# Mutating a nanobody against an HTH-type transcriptional regulator

The target was an HTH-type transcriptional regulator from the FCB group: MELQAAKQKFIQSWGALGSSWGINRTMAQIHALLLVAPDPLSADEIMEELQISRGNANMNIRALIDWGLLFKTLKTGDRKEYFIAEKDMWEVMKCIITQRKKRELEPMLKVLDEISAVDGNAPEDQEFEKVIQDIKLFSSKADASLDTLLKADSNWFIGTFLKMIR

The starting binder was this nanobody: QVQLVETGGGLVQAGGSLRLSCAASGNISKFFTMGWYRQAPGKQRELVAAIIQPSYLDYADSVQGRFTISRDNAKNAVYLQMNSLTPEDTAVYFCNARRRAEGQPGKVEEYWGQGTQVTVSS

Backbone model:
Amino acid sequence: MELQAAKQKFIQSWGALGSSWGINRTMAQIHALLLVAPDPLSADEIMEELQISRGNANMNIRALIDWGLLFKTLKTGDRKEYFIAEKDMWEVMKCIITQRKKRELEPMLKVLDEISAVDGNAPEDQEFEKVIQDIKLFSSKADASLDTLLKADSNWFIGTFLKMIR
Amino acid sequence: QVQLVETGGGLVQAGGSLRLSCAASGNISKFFTMGWYRQAPGKQRELVAAIIQPSYLDYADSVQGRFTISRDNAKNAVYLQMNSLTPEDTAVYFCNARRRAEGQPGKVEEYWGQGTQVTVSS
Repeated sequence: MELQAAKQKFIQSWGALGSSWGINRTMAQIHALLLVAPDPLSADEIMEELQISRGNANMNIRALIDWGLLFKTLKTGDRKEYFIAEKDMWEVMKCIITQRKKRELEPMLKVLDEISAVDGNAPEDQEFEKVIQDIKLFSSKADASLDTLLKADSNWFIGTFLKMIR
Repeated sequence: QVQLVETGGGLVQAGGSLRLSCAASGNISKFFTMGWYRQAPGKQRELVAAIIQPSYLDYADSVQGRFTISRDNAKNAVYLQMNSLTPEDTAVYFCNARRRAEGQPGKVEEYWGQGTQVTVSS
């Protein structure tokens, strides 16, 4: 397969995968473009390659920077901002997990904690409290497990994975 | 925290060559940008040459073809080979490196060396 054709297929597939997970399709496509780019790209170059508006590009570039998936850089003799992607896939995975934890799991834990005790002792009150406490316990253990994963470095993970395969 | 130490500066005649070295106290393979800035008396610090991961090389127009940046990951060092030097190249040269802050998505850590003087006499 020729490189340009493979690159476009990757960008489209990465975008589709992001959409399936509820991630902005354009955000995922910009991420894919910069993952495979050998050079830093400006917002204008991103707009041209993906055929998107400046507003759409700027919004999604900002989101990718907030996630830690893109970084700003400068080039000599140029006043434009340029962007590069984090190329270490272990760090990419950790950035994605961090954002999902922060945006989805942590707010759920706050709601569960807030509603975890109700007034009254009727069977309905007791069943509600029990179910919420069970959900909270499970969700809190999931959150702690993700914290442990985020603390692992790539050398430990790769070493452990290689032992599992062998 | 990474420390950057420049060496190799000094006095050289116009048309001569110098090789600057920037030794890092930590693993340089984790930096997404490593480069050289210079600051002449009374002027703003300017980016002269950079390596941007994975392999993109960027040079200021004023040094293109005369200066070569390289890195050696095994030695944790970045080099600037400066050829065909002119008095306009006289400046303090600074090593710079940037990496992501661990555990802080989107935050960048930037490190600077102390600088090394390069003086090109006519």

The site centered on the target's strand residues Phe71, Lys72, Thr73 and Ile84. Around them lay loops bearing Asp39, Pro40, Leu74, Lys75, Thr76 and Glu86, and helices bearing Ile65, Trp67, Glu91, Cys95 and Thr98. Residues are numbered sequentially along each chain, without an antibody numbering scheme.

Every structure and binding outcome here was computed, not measured. Each mutant was built on the best design so far, the template, and compared with it. Mutated residues always belong to the nanobody, and their contact partners to the target.

## 1. F32E and R100N

Phe32 in CDR1 rested on the target's Phe71 and Ile84. Arg100 in CDR3 lay against Phe71 and formed salt bridges with Glu86 and Glu91. The predicted effect of F32E with R100N was much weaker binding. No reliable complex emerged. Putting charge on a hydrophobic patch and removing the salt bridges could each have hurt.

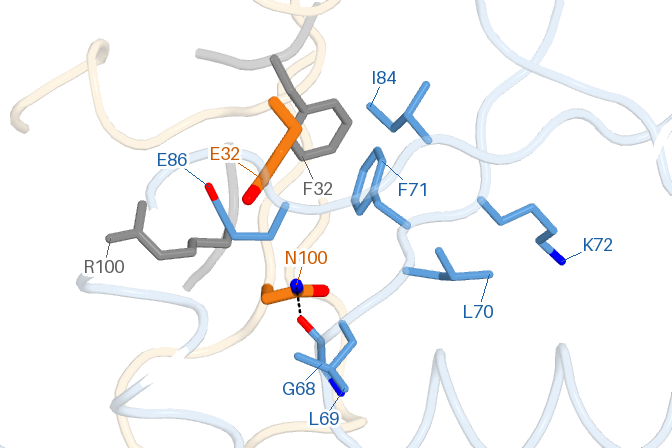
R100N and F32E near the target's Phe71, Ile84 and Glu86, with old side chains gray, new ones orange and target residues blue. Only one of the repeated predictions is pictured each time, with dashes for its possible hydrogen bonds; some don't hold up in repeat predictions, and the text doesn't count them.

## 2. K30A and D58Y

Lys30 in CDR1 had no lasting partner, while Asp58 in CDR2 touched the target's Lys75 and hydrogen-bonded to Thr76, including its backbone. With K30A and D58Y, predicted affinity decreased. The binding position became uncertain. A bulky ring replacing the aspartate was the likelier cause, though neither mutation was tested alone.

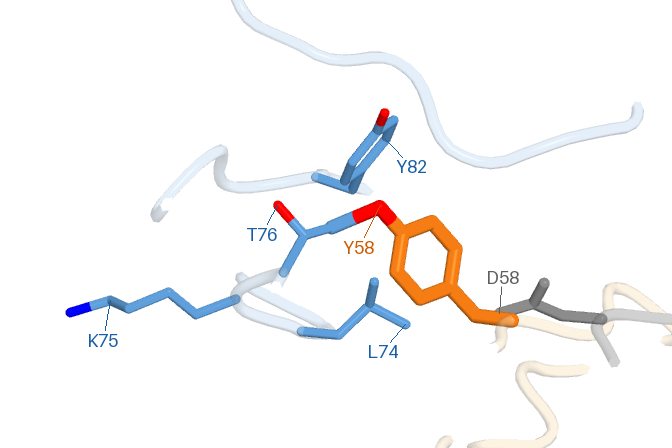
D58Y beside the target's Lys75, Thr76 and Tyr82.

## 3. F32M

Phe32 covered the target's Phe71 and Ile84. In the model, F32M left the nanobody about as sticky as before. Methionine reached the same residues, suggesting that a flexible hydrophobic chain could stand in for the ring. The template was unchanged.

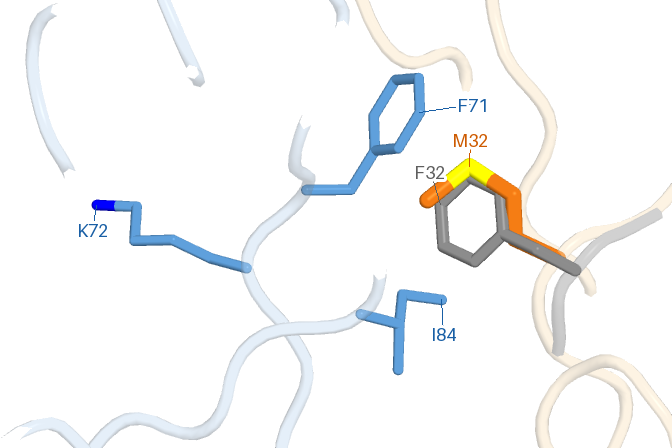
F32M with the target's Phe71, Lys72 and Ile84.

## 4. T33Q

Thr33 in CDR1 only grazed the target's Thr73. Predicted affinity after T33Q stood above the template's. Glutamine hydrogen-bonded to the backbone of the target's Leu74, and the nanobody's Ile52 gained contact with Thr73. The longer side chain probably bridged a gap that threonine could not. This mutant became the template.

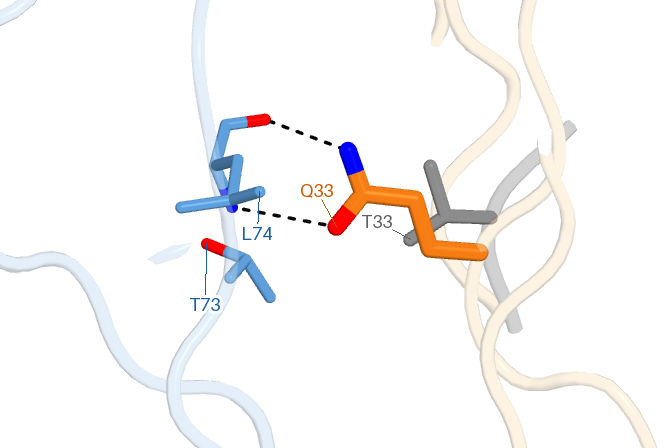
T33Q next to the target's Thr73 and Leu74.

## 5. Q33S

Gln33 now bonded to the target's Leu74 backbone. One would expect the Q33S mutant to bind more weakly than the template. Serine lost that bond and merely brushed Thr73, as threonine had, which supported the idea that reach mattered.

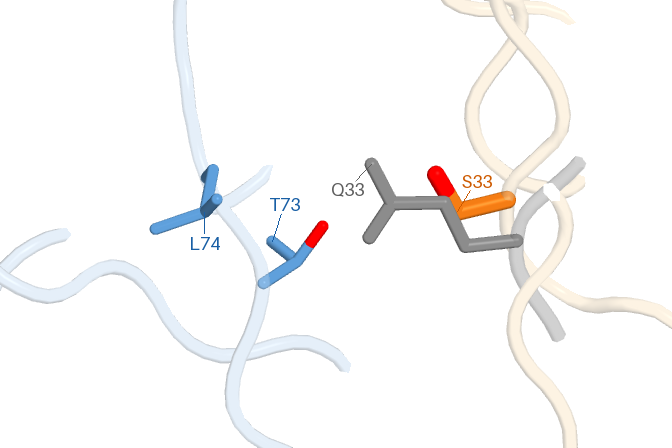
Q33S beside the target's Thr73 and Leu74.

## 6. F32L and G106Q

Phe32 sat on the target's Phe71 and Ile84, and Gly106 in CDR3 made a backbone-to-backbone hydrogen bond with Ile65. The computed effect of F32L with G106Q was essentially no change in binding. Leucine kept only Phe71, and Gln106 traded the bond for glancing contacts around Trp67. The nanobody's Arg100 gained a bond to the target's Gly68 backbone, perhaps offsetting the losses. Neither mutation was kept.

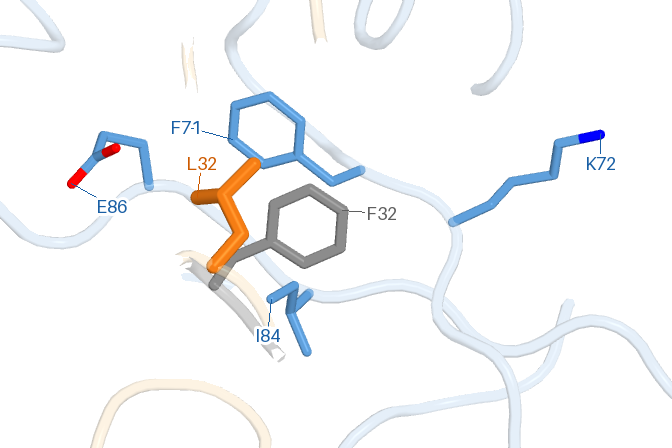
F32L near the target's Phe71, Ile84 and Glu86.

## 7. Q33E

Gln33 offered a neutral amide to the target's Leu74 backbone. As a result of Q33E, modelled affinity fell. Yet glutamate still bonded to that backbone, leaned on Leu74 and added a bond to Thr73. The contacts did not explain the loss, although partly burying a charge may have been costly.

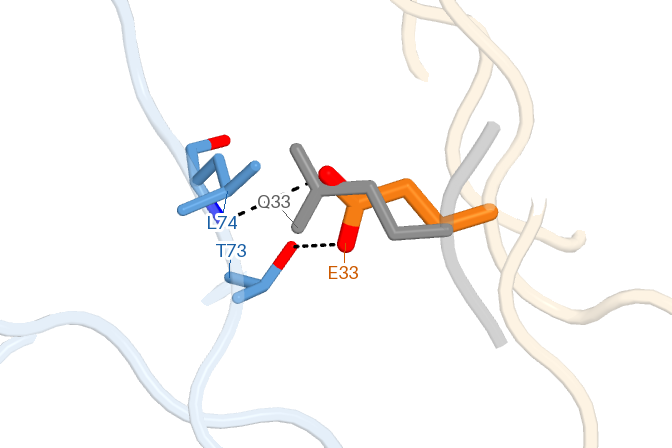
Q33E with the target's Thr73 and Leu74.

## 8. D58R and Y59E

Asp58 engaged the target's Lys75 and Thr76, and its CDR2 neighbor Tyr59 bonded to Thr76 through its own backbone. D58R with Y59E made the nanobody less sticky in the prediction. Arg58 lay against Thr76 and Tyr82 without hydrogen bonds, and Glu59 had no steady partner. Elsewhere in the nanobody, Tyr56 let go of Lys75 and Ala60 of Thr76, while Tyr37 picked up Leu74. The grip on this target loop seemed to have slipped.

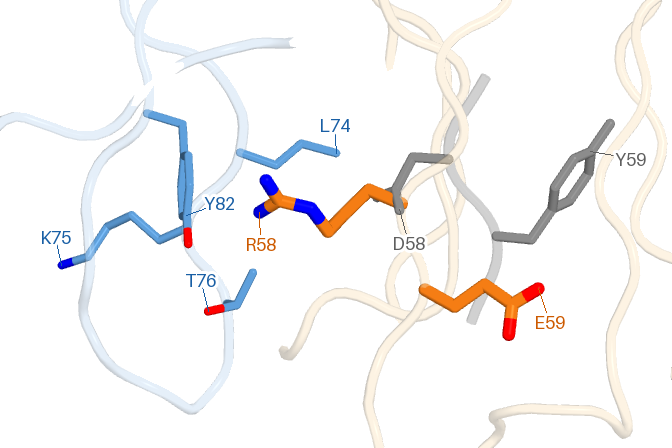
D58R and Y59E near the target's Lys75, Thr76 and Tyr82.

## 9. I52Y and G106F

Ile52 in CDR2 nestled among the target's Pro40, Thr73 and Ile84, and Gly106 bonded to Ile65's backbone. Computed affinity after I52Y and G106F stood far below the template's. The model found no convincing arrangement. Either new ring might have crowded the interface.

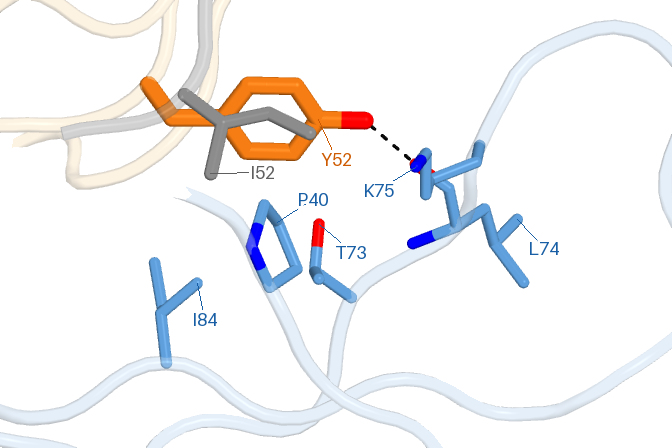
I52Y among the target's Pro40, Thr73 and Ile84.

## 10. D58N and R98I

Asp58 held the target's Thr76, while Arg98 in CDR3 bonded to Lys72's backbone and touched Leu74. One would expect D58N with R98I to loosen binding. Ile98 lost its hold, but Asn58 kept the aspartate's contacts and added a bond to Leu74's backbone. The nanobody's Gln33 also gained a bond to Thr73. Losing either charge could have outweighed these additions.

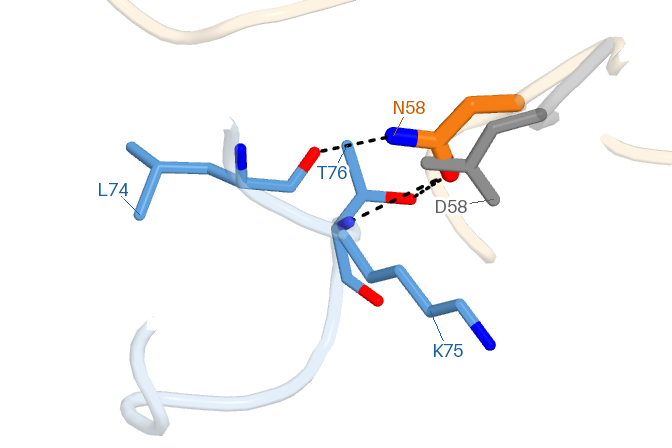
D58N beside the target's Leu74, Lys75 and Thr76.

## 11. K30T and Q33E

Lys30 had no regular partner, and Gln33 bonded to the target's Leu74 backbone. The predicted effect of K30T with Q33E was weaker binding. Thr30 stayed out of contact, and this time Glu33 only skimmed Thr73 and Leu74. Since Q33E had also lost on its own, it was the likely cause.

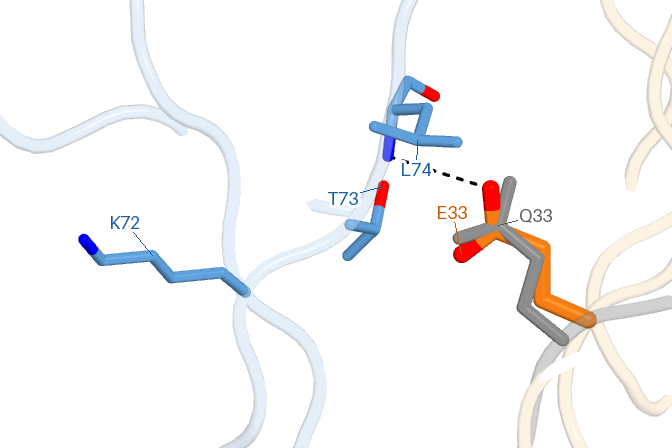
Q33E near the target's Lys72, Thr73 and Leu74.

## 12. D58N

Asp58 bonded to the target's Thr76, with Lys75 alongside. With D58N alone, predicted affinity dropped sharply. No dependable complex formed. Asparagine is nearly the same shape, so the negative charge near Lys75 probably mattered. Why the loss was milder in combination with R98I remained unclear.

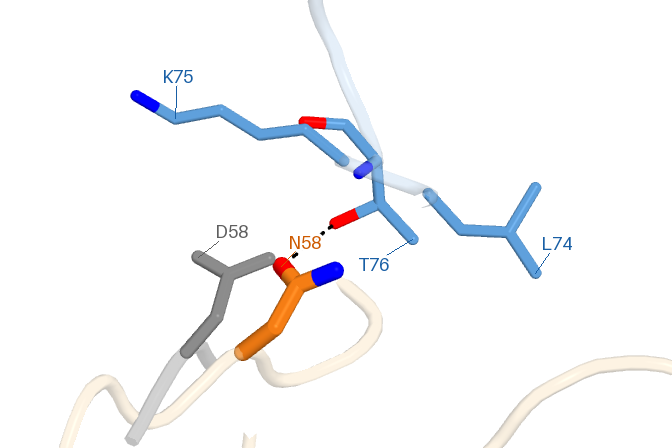
D58N with the target's Leu74, Lys75 and Thr76.

## 13. Q33I and P105L

Gln33 bonded to the target's Leu74 backbone, and in this template Pro105 in CDR3 rested on Trp67. Q33I with P105L rendered the modelled nanobody far less sticky. Its placement could not be trusted. Isoleucine's side chain cannot hydrogen-bond, and leucine may have changed the CDR3 loop's shape, but their effects could not be separated.

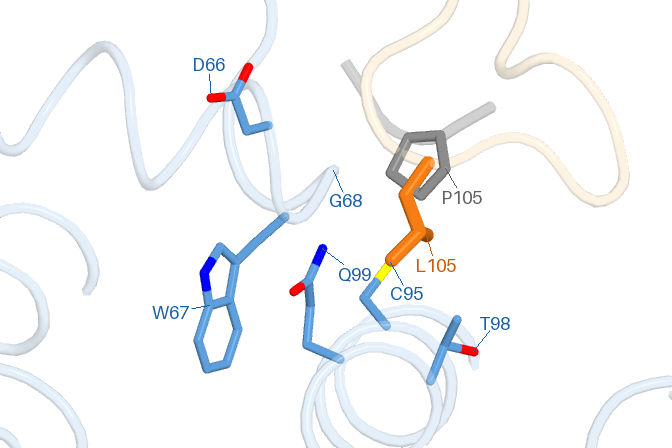
P105L near the target's Trp67, Cys95 and Thr98.

## 14. F32Y and R98Y

Phe32 lay on the target's Phe71 and Ile84, while Arg98 engaged Lys72's backbone and Leu74. Predicted affinity after F32Y and R98Y stood above the template's. Tyr32 kept the same partners, and Tyr98 made only light contact with Leu74. The contacts offered no clear reason for the gain, and neither mutation could be credited alone. Both entered the template.

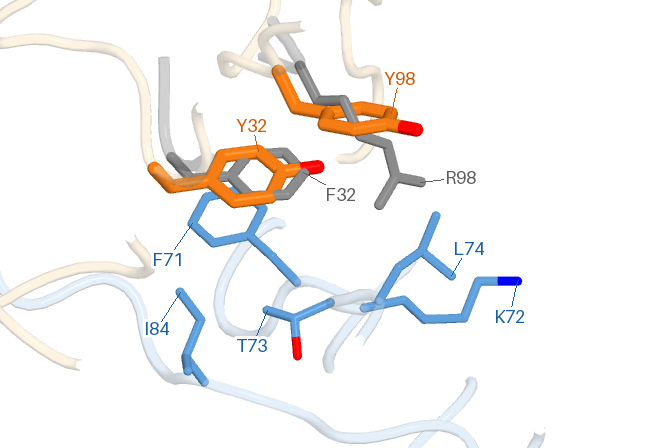
F32Y and R98Y with the target's Phe71, Leu74 and Ile84.

## 15. Q53G and Y59L

Gln53 in CDR2 scarcely reached the target's Ile84, and Tyr59 bonded to Thr76 through its backbone. One would expect the Q53G and Y59L mutant to bind more tightly than the template. Gly53 and Leu59 preserved those contacts, so any benefit may have come from how CDR2 was shaped. Both were carried forward.

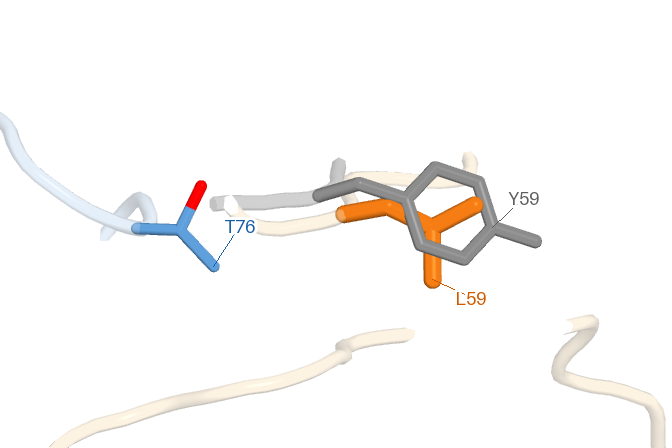
Y59L beside the target's Thr76.

## 16. D58L and R100E

Asp58 bonded to the target's Thr76. Arg100 touched Phe71, bonded to Gly68's backbone and paired with Glu86 and Glu91. The computed effect of D58L with R100E was much weaker binding. The prediction gave no credible docking. Leucine could not replace the aspartate's bonds, and Glu100 would presumably have been repelled by the target's glutamates.

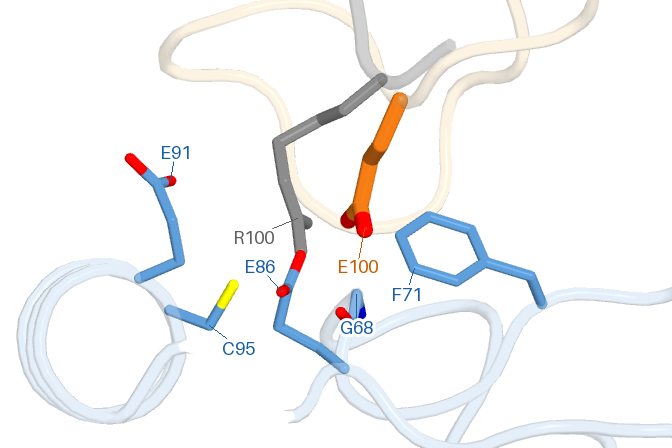
R100E, laid onto the earlier design's pose, near the target's Phe71, Glu86 and Glu91.

## 17. Y56W and P105A

Tyr56 in CDR2 lay against the target's Asp39, Pro40 and Lys75, hydrogen-bonding to the lysine. Pro105 now sat on Cys95 and Thr98. As a result of Y56W and P105A, predicted affinity fell steeply. Trp56 kept the same neighbors but bonded to Asp39 instead, and Ala105 retained only Thr98. These modest shifts did not readily account for so large a loss.

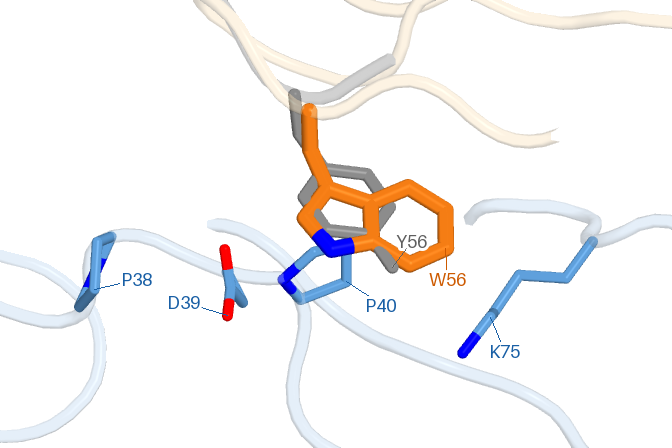
Y56W among the target's Asp39, Pro40 and Lys75.

## 18. P105Q

Pro105 leaned on the target's helical Cys95 and Thr98. P105Q left the nanobody roughly as sticky in the model. Glutamine bonded to Gln99 and the backbones of Trp67 and Cys95, and touched Trp67, Thr98 and Gln99. Those gains may only have repaid the loss of proline's rigidity. The mutation was not kept.

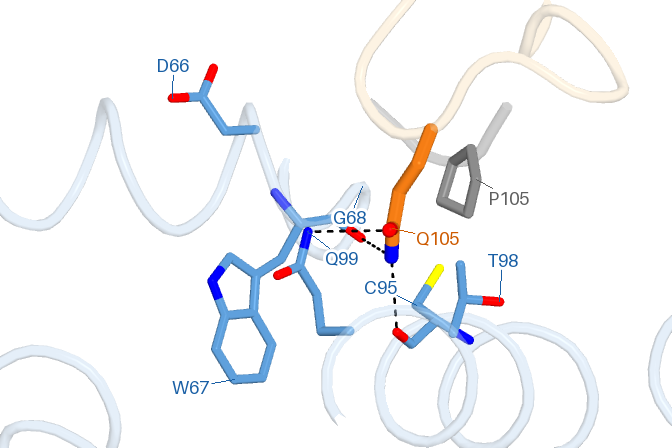
P105Q near the target's Trp67, Cys95, Thr98 and Gln99.

## The best design

Mutant 15 was the best overall, carrying F32Y, T33Q, Q53G, Y59L and R98Y. It had a confidently modelled interface and was predicted to bind far better than the starting nanobody.

Its sequence was: QVQLVETGGGLVQAGGSLRLSCAASGNISKFYQMGWYRQAPGKQRELVAAIIGPSYLDLADSVQGRFTISRDNAKNAVYLQMNSLTPEDTAVYFCNAYRRAEGQPGKVEEYWGQGTQVTVSS

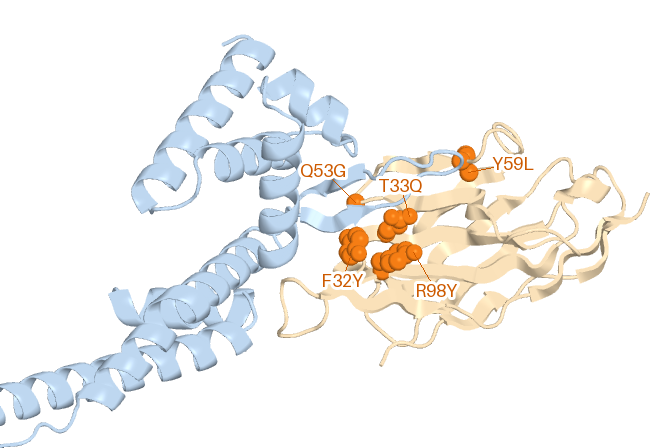
The final complex, with the target pale blue, the nanobody pale orange and side chains that differ from the start as orange spheres.

## What this target wants

The predictions favored a polar grip on the target's Leu74 to Thr76 loop. Nanobody position 33 did best with long, neutral glutamine, ahead of threonine, serine and glutamate. Position 58 favored aspartate, and every mutant replacing it lost ground. Position 59 bonded through its backbone with either tyrosine or leucine.

Over the target's Phe71 and Ile84, the models favored an aromatic or hydrophobic side chain at nanobody position 32. They also supported keeping Ile52 and Tyr56 against the target's Pro40, and positive Arg100 facing its Glu86 and Glu91, although these were only changed in pairs. Position 105 accepted proline or glutamine.

The predictions argued against shortening or charging position 33 and against removing the charge at 58. Less certainly, they disfavored acids at 32 or 100 and bulky rings at 52. Extra hydrogen bonds alone did not reliably improve predicted binding.